Nanobody substitutions against an HNH/ENDO VII family nuclease

The target is an HNH/ENDO VII family nuclease from Gammaproteobacteria: MPYLVKPLTPGTRFYVSSSGDTLDAKAFSRNSDFRVGVRDSVWADAVDANTGLVSDPLSGVVMDSTQPWDMGHRPGMEYWKERDSAINRWLDNRDVMTRKQFLDRMNDPSRYRPELPSSNRSHRGEDISNEFWK

Our starting nanobody, numbered sequentially along its chain, is: EVQLVESGGGLVQPGGSLRLSCAASGFTISSDRMAWFRQAPGKEREFVAESNGDRPLGYGASVVGRFTMSRDDSKNTVYLQMNSLRAEDTAVYYCAAPVRISSGTYPVYWGQGTLVTVSS

Structure prediction before any mutation:
């Protein structure tokens, strides 16, 4: 990637409605860290009821919670889709999400699954577009 | 093959206007996100504008109120209307799009850039 986009900070990007109203884009950005307990819940939810094990969804390799692992988005729950939904609600003045509601949704453990860093990296580069517009 | 080709750059006086075009091929812009970025000499690439299909979504603080993104589906082309141009708008302007090539795979494609020079 020849160009890197700076992390989104308040006052640097604005959504603009048809009436000319503006909304700071930080409203629907995600925080760098998950809330306390979210990672643990994601791991716990991924434990297979029959085997007691957590496996990487791409490789099938059994994972160890004491080794590095990543918070992968479940298919269809990608951050950029959720951000676009929130923006469209604001543009349409329909079911508008507050910043708090958006962050609550981004910290919902059901949206994630554990992945090996190698598996997450292999498709993170393909999803880099979401990072360009944080 | 996905391609993005920018055009419309040139030399313009402060306070003037330009319209940039980004012609897309290999995908349909109506279903994909599009963005404009710019890079001045010696500076980092700066976000300018983005849209989600048929809707402009946002603008960088330095251009909001002066620049407007639009599109023409019949020409598979997005536009950046730049008004009230200032010397600090001088940059190479790039069109970009994350284009789905498989499930979960959205590589970003970039155009070659078009130079805008705002100078008296």
């Amino acid at each position: 990637m020849p160009y890197l986009v700076k992390p989104l900070t308040p006052g640097t990007r604005f959504y603009v409605s048809s009436s000319g109203d503006t909304l700071d884009a930080k409203a629907f950005s995600r925080n760098s860290d998950f809330r306390v307990g979210v990672r643990d819940s994601v791991w716990a939810d991924a434990v297979d009821a029959n085997t007691g094990l957590v496996s990487d969804p791409l490789s099938g390799v059994v994972m160890d919670s004491t080794q590095p692992w990543d918070m992968g988005h479940r298919p269809g729950m990608e951050y950029w889709k959720e951000r676009d939904s929130a923006i469209n609600r604001w543009l349409d003045n329909r079911d508008v999400m507050t910043r708090k509601q958006f962050l609550d949704r981004m910290n919902d453990p059901s949206r994630y699954r554990p992945e090996l860093p190698s598996s997450n990296r292999s498709h993170r580069g393909e999803d880099i577009s979401n990072e360009f517009w944080k | 093959e996905v391609q993005l080709v920018e055009s419309g750059g040139g030399l313009v006086q402060p306070g003037g206007s330009l319209r940039l075009s980004c012609a897309a091929s290999g995908f349909t812009i109506s279903s994909d996100r599009m963005a404009w970025f710019r890079q001045a000499p010696g500076k980092e690439r700066e976000f300018v504008a983005e849209s989600n299909g048929d809707r402009p979504l946002g603008y960088g603080a330095s251009v909001v109120g002066r620049f407007t993104m639009s599109r023409d589906d019949s020409k598979n082309t997005v536009y950046l209307q730049m008004n009230s141009l200032r010397a600090e708008d001088t940059a190479v302007y790039y069109c970009a799009a994350p284009v789905r090539i498989s499930s979960g795979t959205y590589p970003v494609y970039w155009g070659q850039g078009t130079l805008v020079t705002v100078s008296s």

Every structure and binding outcome here comes from prediction, and none has been measured.

Design 1. We begin with R33N in CDR1 and G58V in CDR2, and the pair ranks lower than the starting nanobody. Binder R33 had a salt bridge to target D84 and lay against W133, though close to the like-charged R83. Binder G58 only grazed target F14 and Y15. The variant cannot be placed reliably, and we cannot divide the blame. The start remains our template, the best design so far.

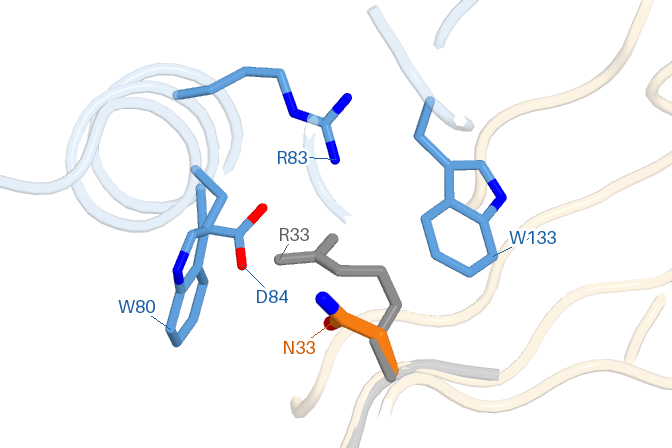
R33N is overlaid on the template's pose near target W80, R83, D84 and W133, with the old side chain gray, the new one orange and target residues blue. In every panel, a dashed line is a polar contact in that particular model; the description keeps to bonds found in a majority of the models.

Design 2. G58N on its own scores far below the template. Glycine made little contact with target F14 and Y15, yet with asparagine there the model finds no convincing complex. Perhaps a polar amide is hard to accommodate beside those aromatic residues.

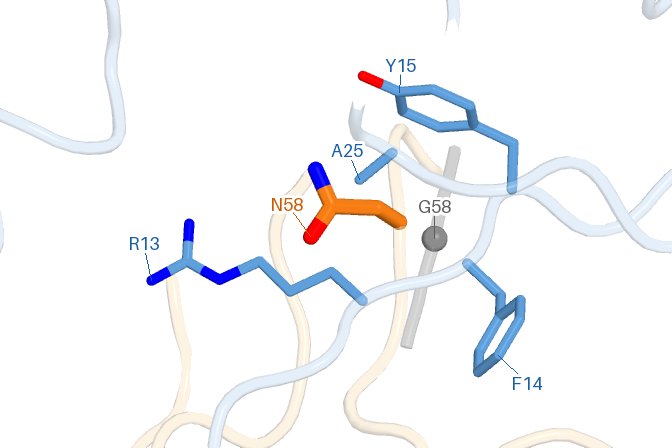
G58N is shown with target R13, F14, Y15 and A25.

Design 3. Next door, Y59L is predicted to be harmful. Binder Y59 hydrogen-bonds to target F14, backbone to backbone, and rests against V16. Leucine could in principle keep the backbone bond, so the ring may matter, but the variant's placement is too uncertain to tell.

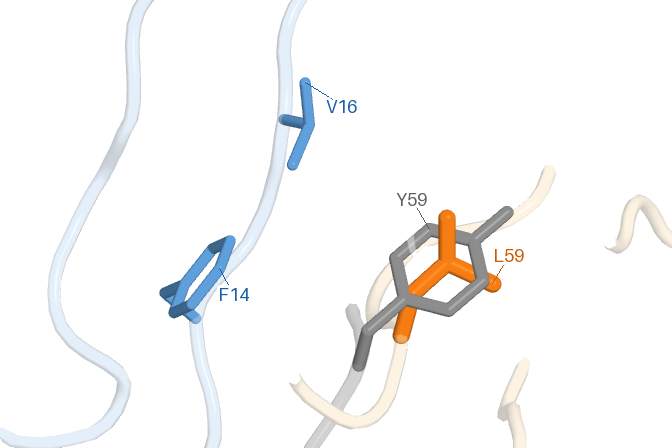
Y59L is shown with target F14 and V16.

Design 4. Y59I also comes out behind in the prediction. Again no dependable arrangement replaces the contacts with target F14 and V16. Taken with leucine, this suggests that being hydrophobic is not enough at binder position 59.

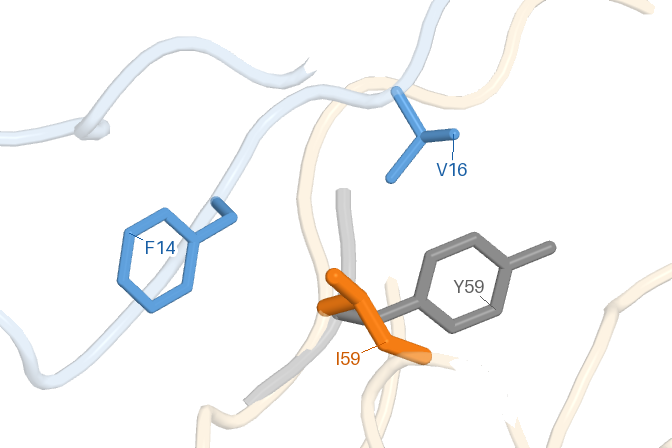
Y59I is overlaid on the template's pose beside target F14 and V16.

Design 5. N52D, in CDR2, is expected to reduce affinity. Binder N52 makes a hydrogen bond to target D84. Aspartate has nearly the same shape but would set one negative charge against another, a plausible reason why the variant has no clear binding mode.

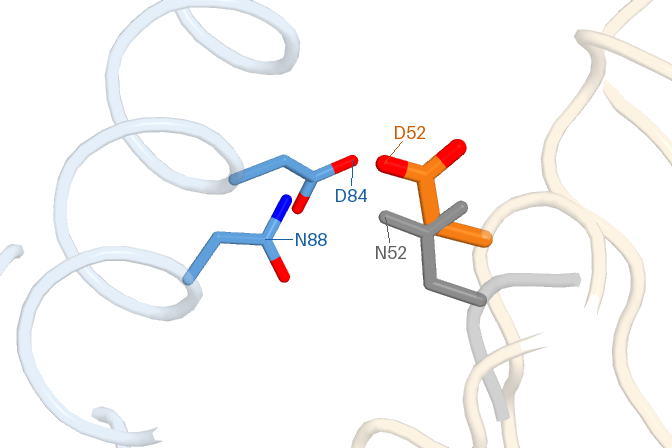
N52D appears with target D84 and N88.

Design 6. With L57E, the design ranks lower. Binder L57 leans on I87 in a target helix, and a charged glutamate is probably a poor partner for that hydrophobic side chain. The model cannot say where the glutamate ends up.

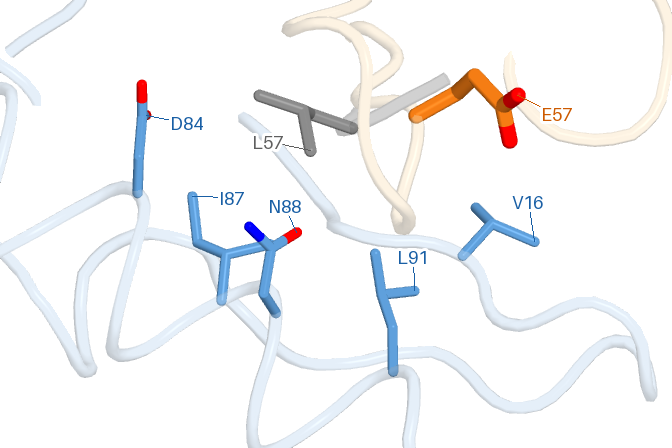
L57E is overlaid on the template's pose among target V16, D84, I87, N88 and L91.

Design 7. Combining R55N and G58D puts the design far behind in the prediction. Binder R55, in CDR2, lies along target L91 and forms a salt bridge with D92, and asparagine has neither its reach nor its charge. Aspartate meanwhile would bring a charge next to target F14 and Y15. Either could explain why no reliable complex emerges.

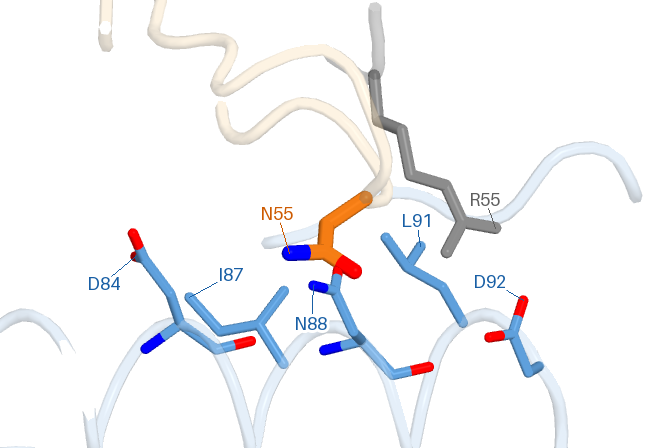
R55N is overlaid on the template's pose near target D84, I87, N88, L91 and D92.

Design 8. N52F and P56I in CDR2, with Y106F in CDR3, are together expected to enhance affinity. Binder F52 gives up the hydrogen bond to target D84. Where proline skimmed target V16 and L91, binder I56 sits against target Y15, D84 and I87. Binder F106 settles on target G125 and E126, whereas tyrosine only brushed W80 and E126. The nanobody also shifts: its E50 trades a salt bridge with target R83 for one with R13, and its A61 loses packing against target T12. Added hydrophobic contact may explain the gain, though no single substitution can claim it. All three enter the template.

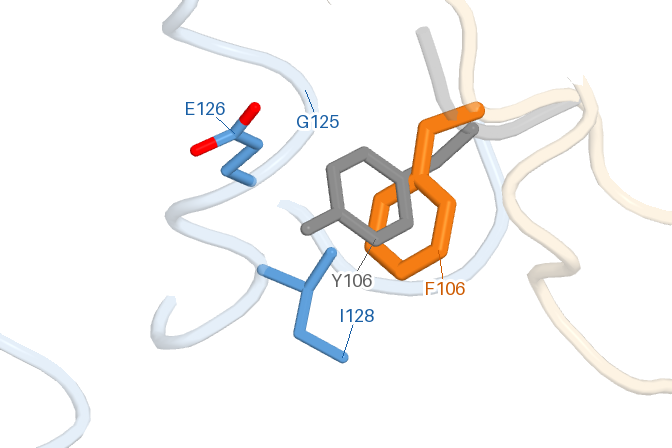
Y106F is shown with target G125, E126 and I128, with the old binder laid onto the new pose.

Design 9. Y59K with F106P is predicted to be very harmful. Lysine puts a charge where binder Y59 met target V16, while proline removes the ring that covered target G125 and E126 and may constrain CDR3. Without a trustworthy structure, both remain suspects.

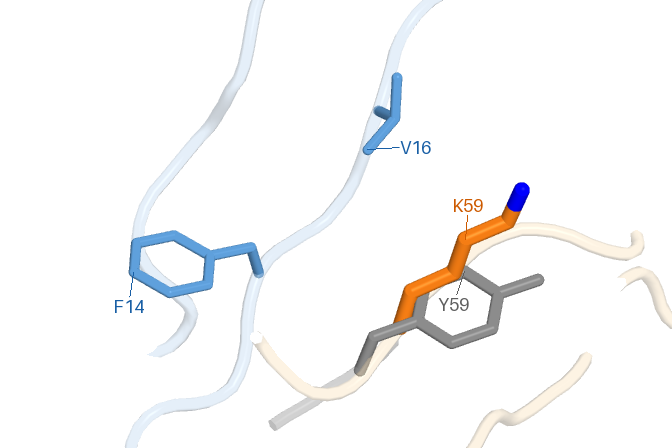
Y59K appears beside target F14 and V16.

Design 10. L57F and Y59R together score far below the template. Binder L57 and Y59 had been making backbone hydrogen bonds to target V16 and F14, respectively, and the variant cannot be positioned with confidence. The earlier results at binder position 59 point toward the lost tyrosine, but this pair does not isolate it.

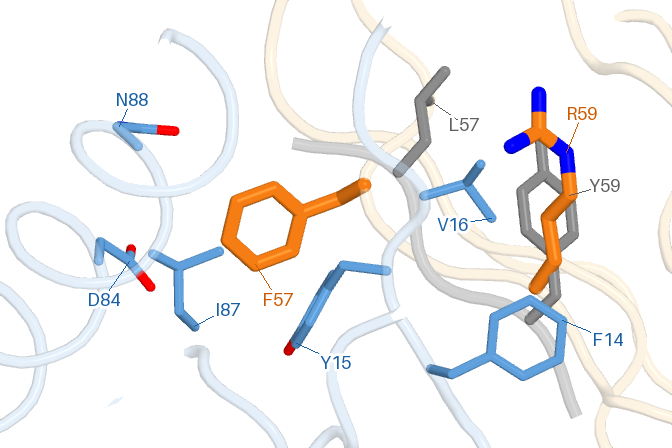
Y59R and L57F are shown with target F14, Y15, V16, D84, I87 and N88.

Design 11. G58V, this time alone, comes out ahead in the prediction. Glycine hardly reached the target, but valine fits against target R13 and Y15, and binder F52 gains contact with target I87. A small nonpolar side chain seems to fill this space in a way that asparagine and aspartate, tried on the earlier template, may not. V58 is carried forward.

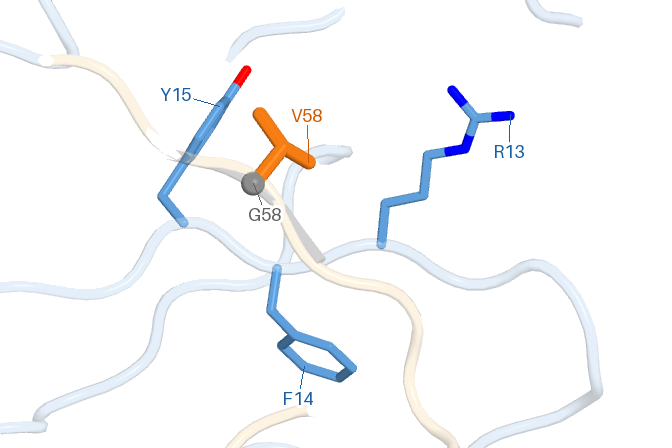
G58V is shown with target R13, F14 and Y15.

Design 12. R33N with L57F ranks higher and becomes the template. By now binder R33 was hydrogen-bonding to the backbone of target I128 and touching N130 and W133, still close to R83. Asparagine makes no lasting contact, position 57 only skims target F14, Y15 and V16 before and after, and binder F52 loses its packing against target D84. No new contact explains the gain, though relief of repulsion from target R83 might. Notice that the template now holds both substitutions from design 1, so their effect appears to depend on the surrounding sequence.

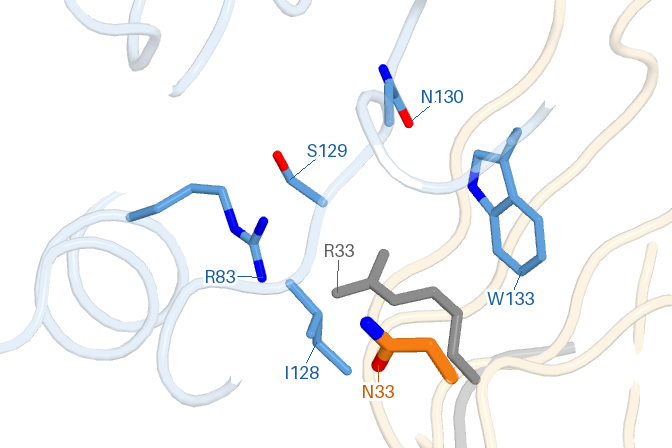
R33N appears with target R83, I128, S129, N130 and W133.

Design 13. F52Y, R55E and R100K are expected to reduce affinity sharply. At binder position 52, tyrosine keeps target R83 but exchanges I87 for contact and a hydrogen bond with S129. Binder R55 had a hydrogen bond to target N88, contact with L91 and a salt bridge to D92; glutamate only grazes the first two. In CDR3, position 100 loses a faint contact with target E126, and binder A61 loses the packing it had regained against target T12. Charge reversal near target D92 is a likely contributor, though it is not tested alone.

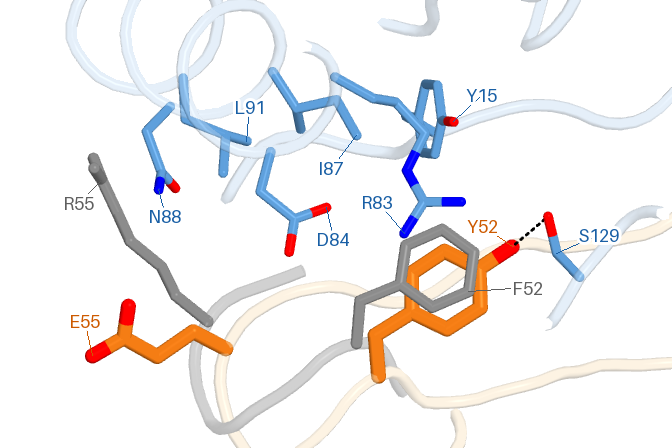
F52Y and R55E are shown with target Y15, R83, D84, I87, N88, L91 and S129.

Design 14. A design carrying A35R, F52M and Y59V ranks far lower. Binder A35, in CDR1, sat against target W133; arginine instead contacts F132 and hydrogen-bonds to its backbone. The nanobody shifts, with its F37 moving from target W133 to F132 and its E50 letting go of W133. Binder M52 keeps target R83 but loses I87, while binder V59 retains the tyrosine's contacts and F57 gains a backbone bond to target V16. My reading is that these new contacts cannot make up for disturbing the tryptophan's seat.

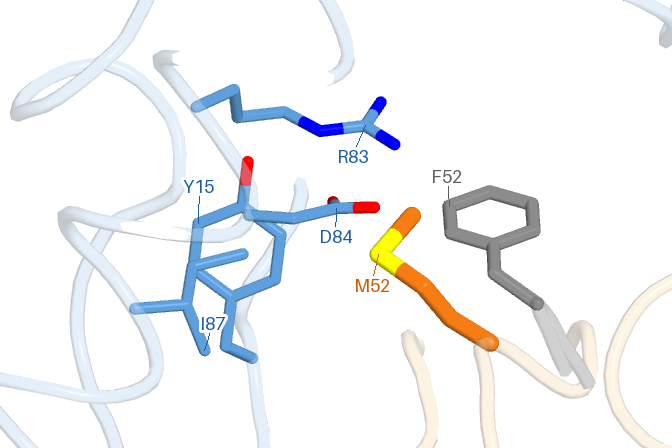
F52M appears with target Y15, R83, D84 and I87.

Design 15. R55K plus Y59W scores below the template. Lysine keeps the positive charge, yet loses the bonds to target N88 and D92 and scarcely reaches L91. Tryptophan preserves the contacts with target F14 and V16. That suggests arginine's longer reach and forked tip matter, although a cost from the larger ring cannot be excluded.

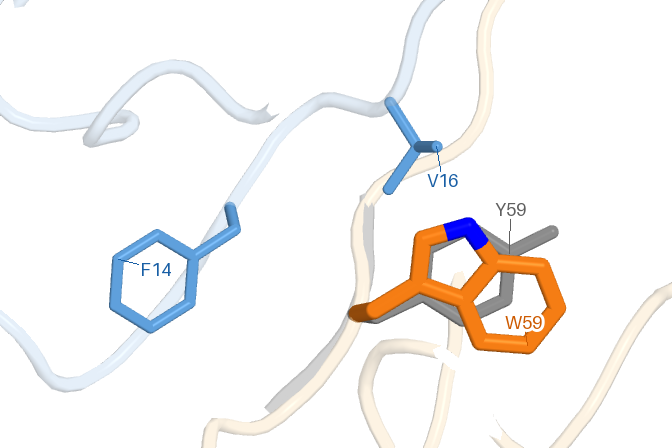
Y59W is shown beside target F14 and V16.

Design 16. Together, A35L, R55Y and F57L are predicted to be strongly harmful. Leucine at binder position 35 may crowd target W133, and tyrosine cannot replace the salt bridge to target D92. F57L restores the original residue at a site of only light contact. The complex is too uncertain to check these ideas.

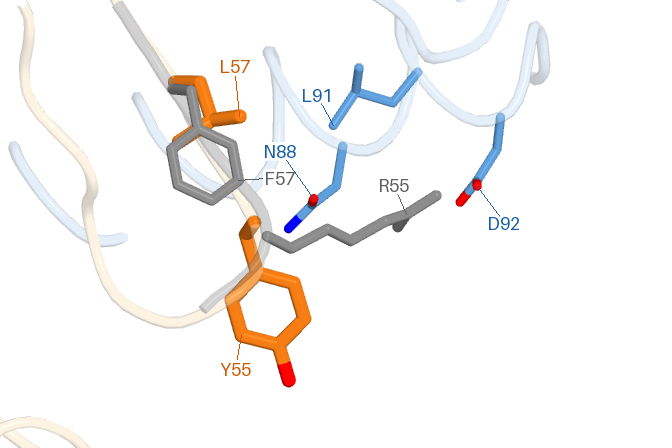
R55Y and F57L are overlaid on the template's pose near target N88, L91 and D92.

Design 17. I56L with V58G comes out far behind in the prediction, leaving no credible binding mode. Glycine removes the side chain that met target R13 and Y15, and leucine reshapes the one against Y15, D84 and I87. Design 8 managed with glycine, so isoleucine's shape may matter too, but the effects are not separated.

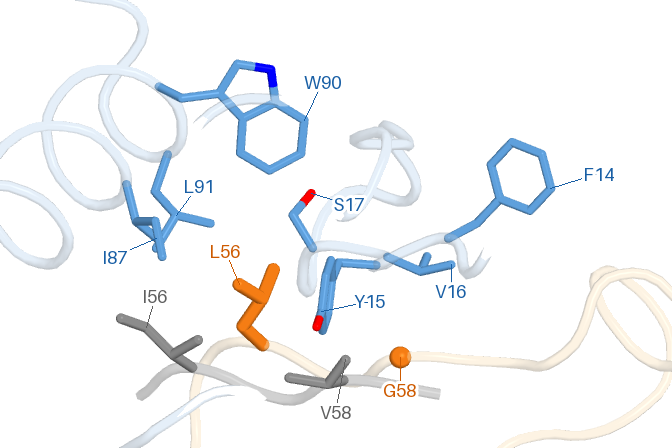
I56L and V58G are shown with target F14, Y15, V16, S17, I87, W90 and L91.

Design 18. P98L, in CDR3, is predicted to be harmless, ranking about level with the template. Proline touches target W133, and leucine reaches I128 and F132 as well. The extra contact brings no clear benefit, so the template keeps proline.

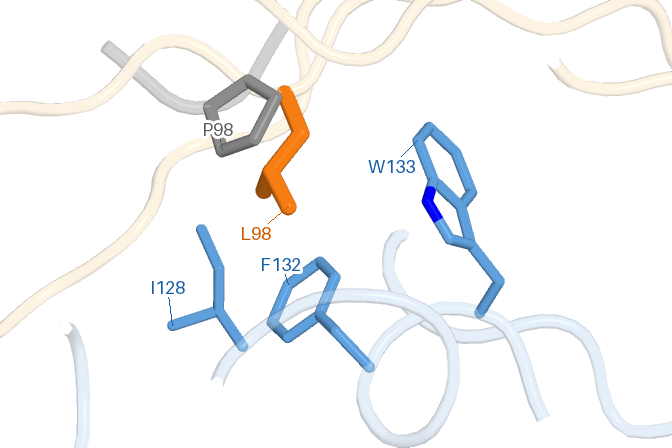
P98L appears with target I128, F132 and W133.

The best overall is design 12, carrying R33N, N52F, P56I, L57F, G58V and Y106F. It ranks far higher than the start, and its interface is predicted with moderate confidence.

Its sequence is: EVQLVESGGGLVQPGGSLRLSCAASGFTISSDNMAWFRQAPGKEREFVAESFGDRIFVYGASVVGRFTMSRDDSKNTVYLQMNSLRAEDTAVYYCAAPVRISSGTFPVYWGQGTLVTVSS

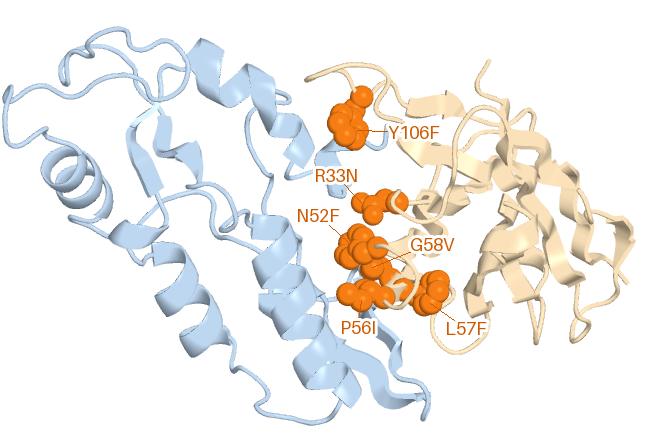
The whole final complex shows the target in pale blue and the binder in pale orange, with side chains that differ from the start as orange spheres.

So what does this target want? The predictions favor a largely hydrophobic CDR2 spanning the target's R13 to V16 strand and its R83 to D92 helical surface. On the binder, that means phenylalanine at 52, isoleucine at 56, valine at 58 and tyrosine at 59, with arginine at 55 to reach target N88, L91 and D92. Binder Y59 and A61 supply backbone hydrogen bonds to target F14 and T12, while framework F47 and V64 lean on the same strand.

The predictions also favor keeping target W133 nestled among binder A35, F37, E50, A96, P98 and V108, with leucine tolerated at 98. A neutral N33 and an aromatic F106 belong to the favored combination, though neither is tested alone. What they suggest avoiding on the binder is bulk at 35, polar side chains at 58, acidic ones at 52, 55 or 57, and replacement of R55 or Y59.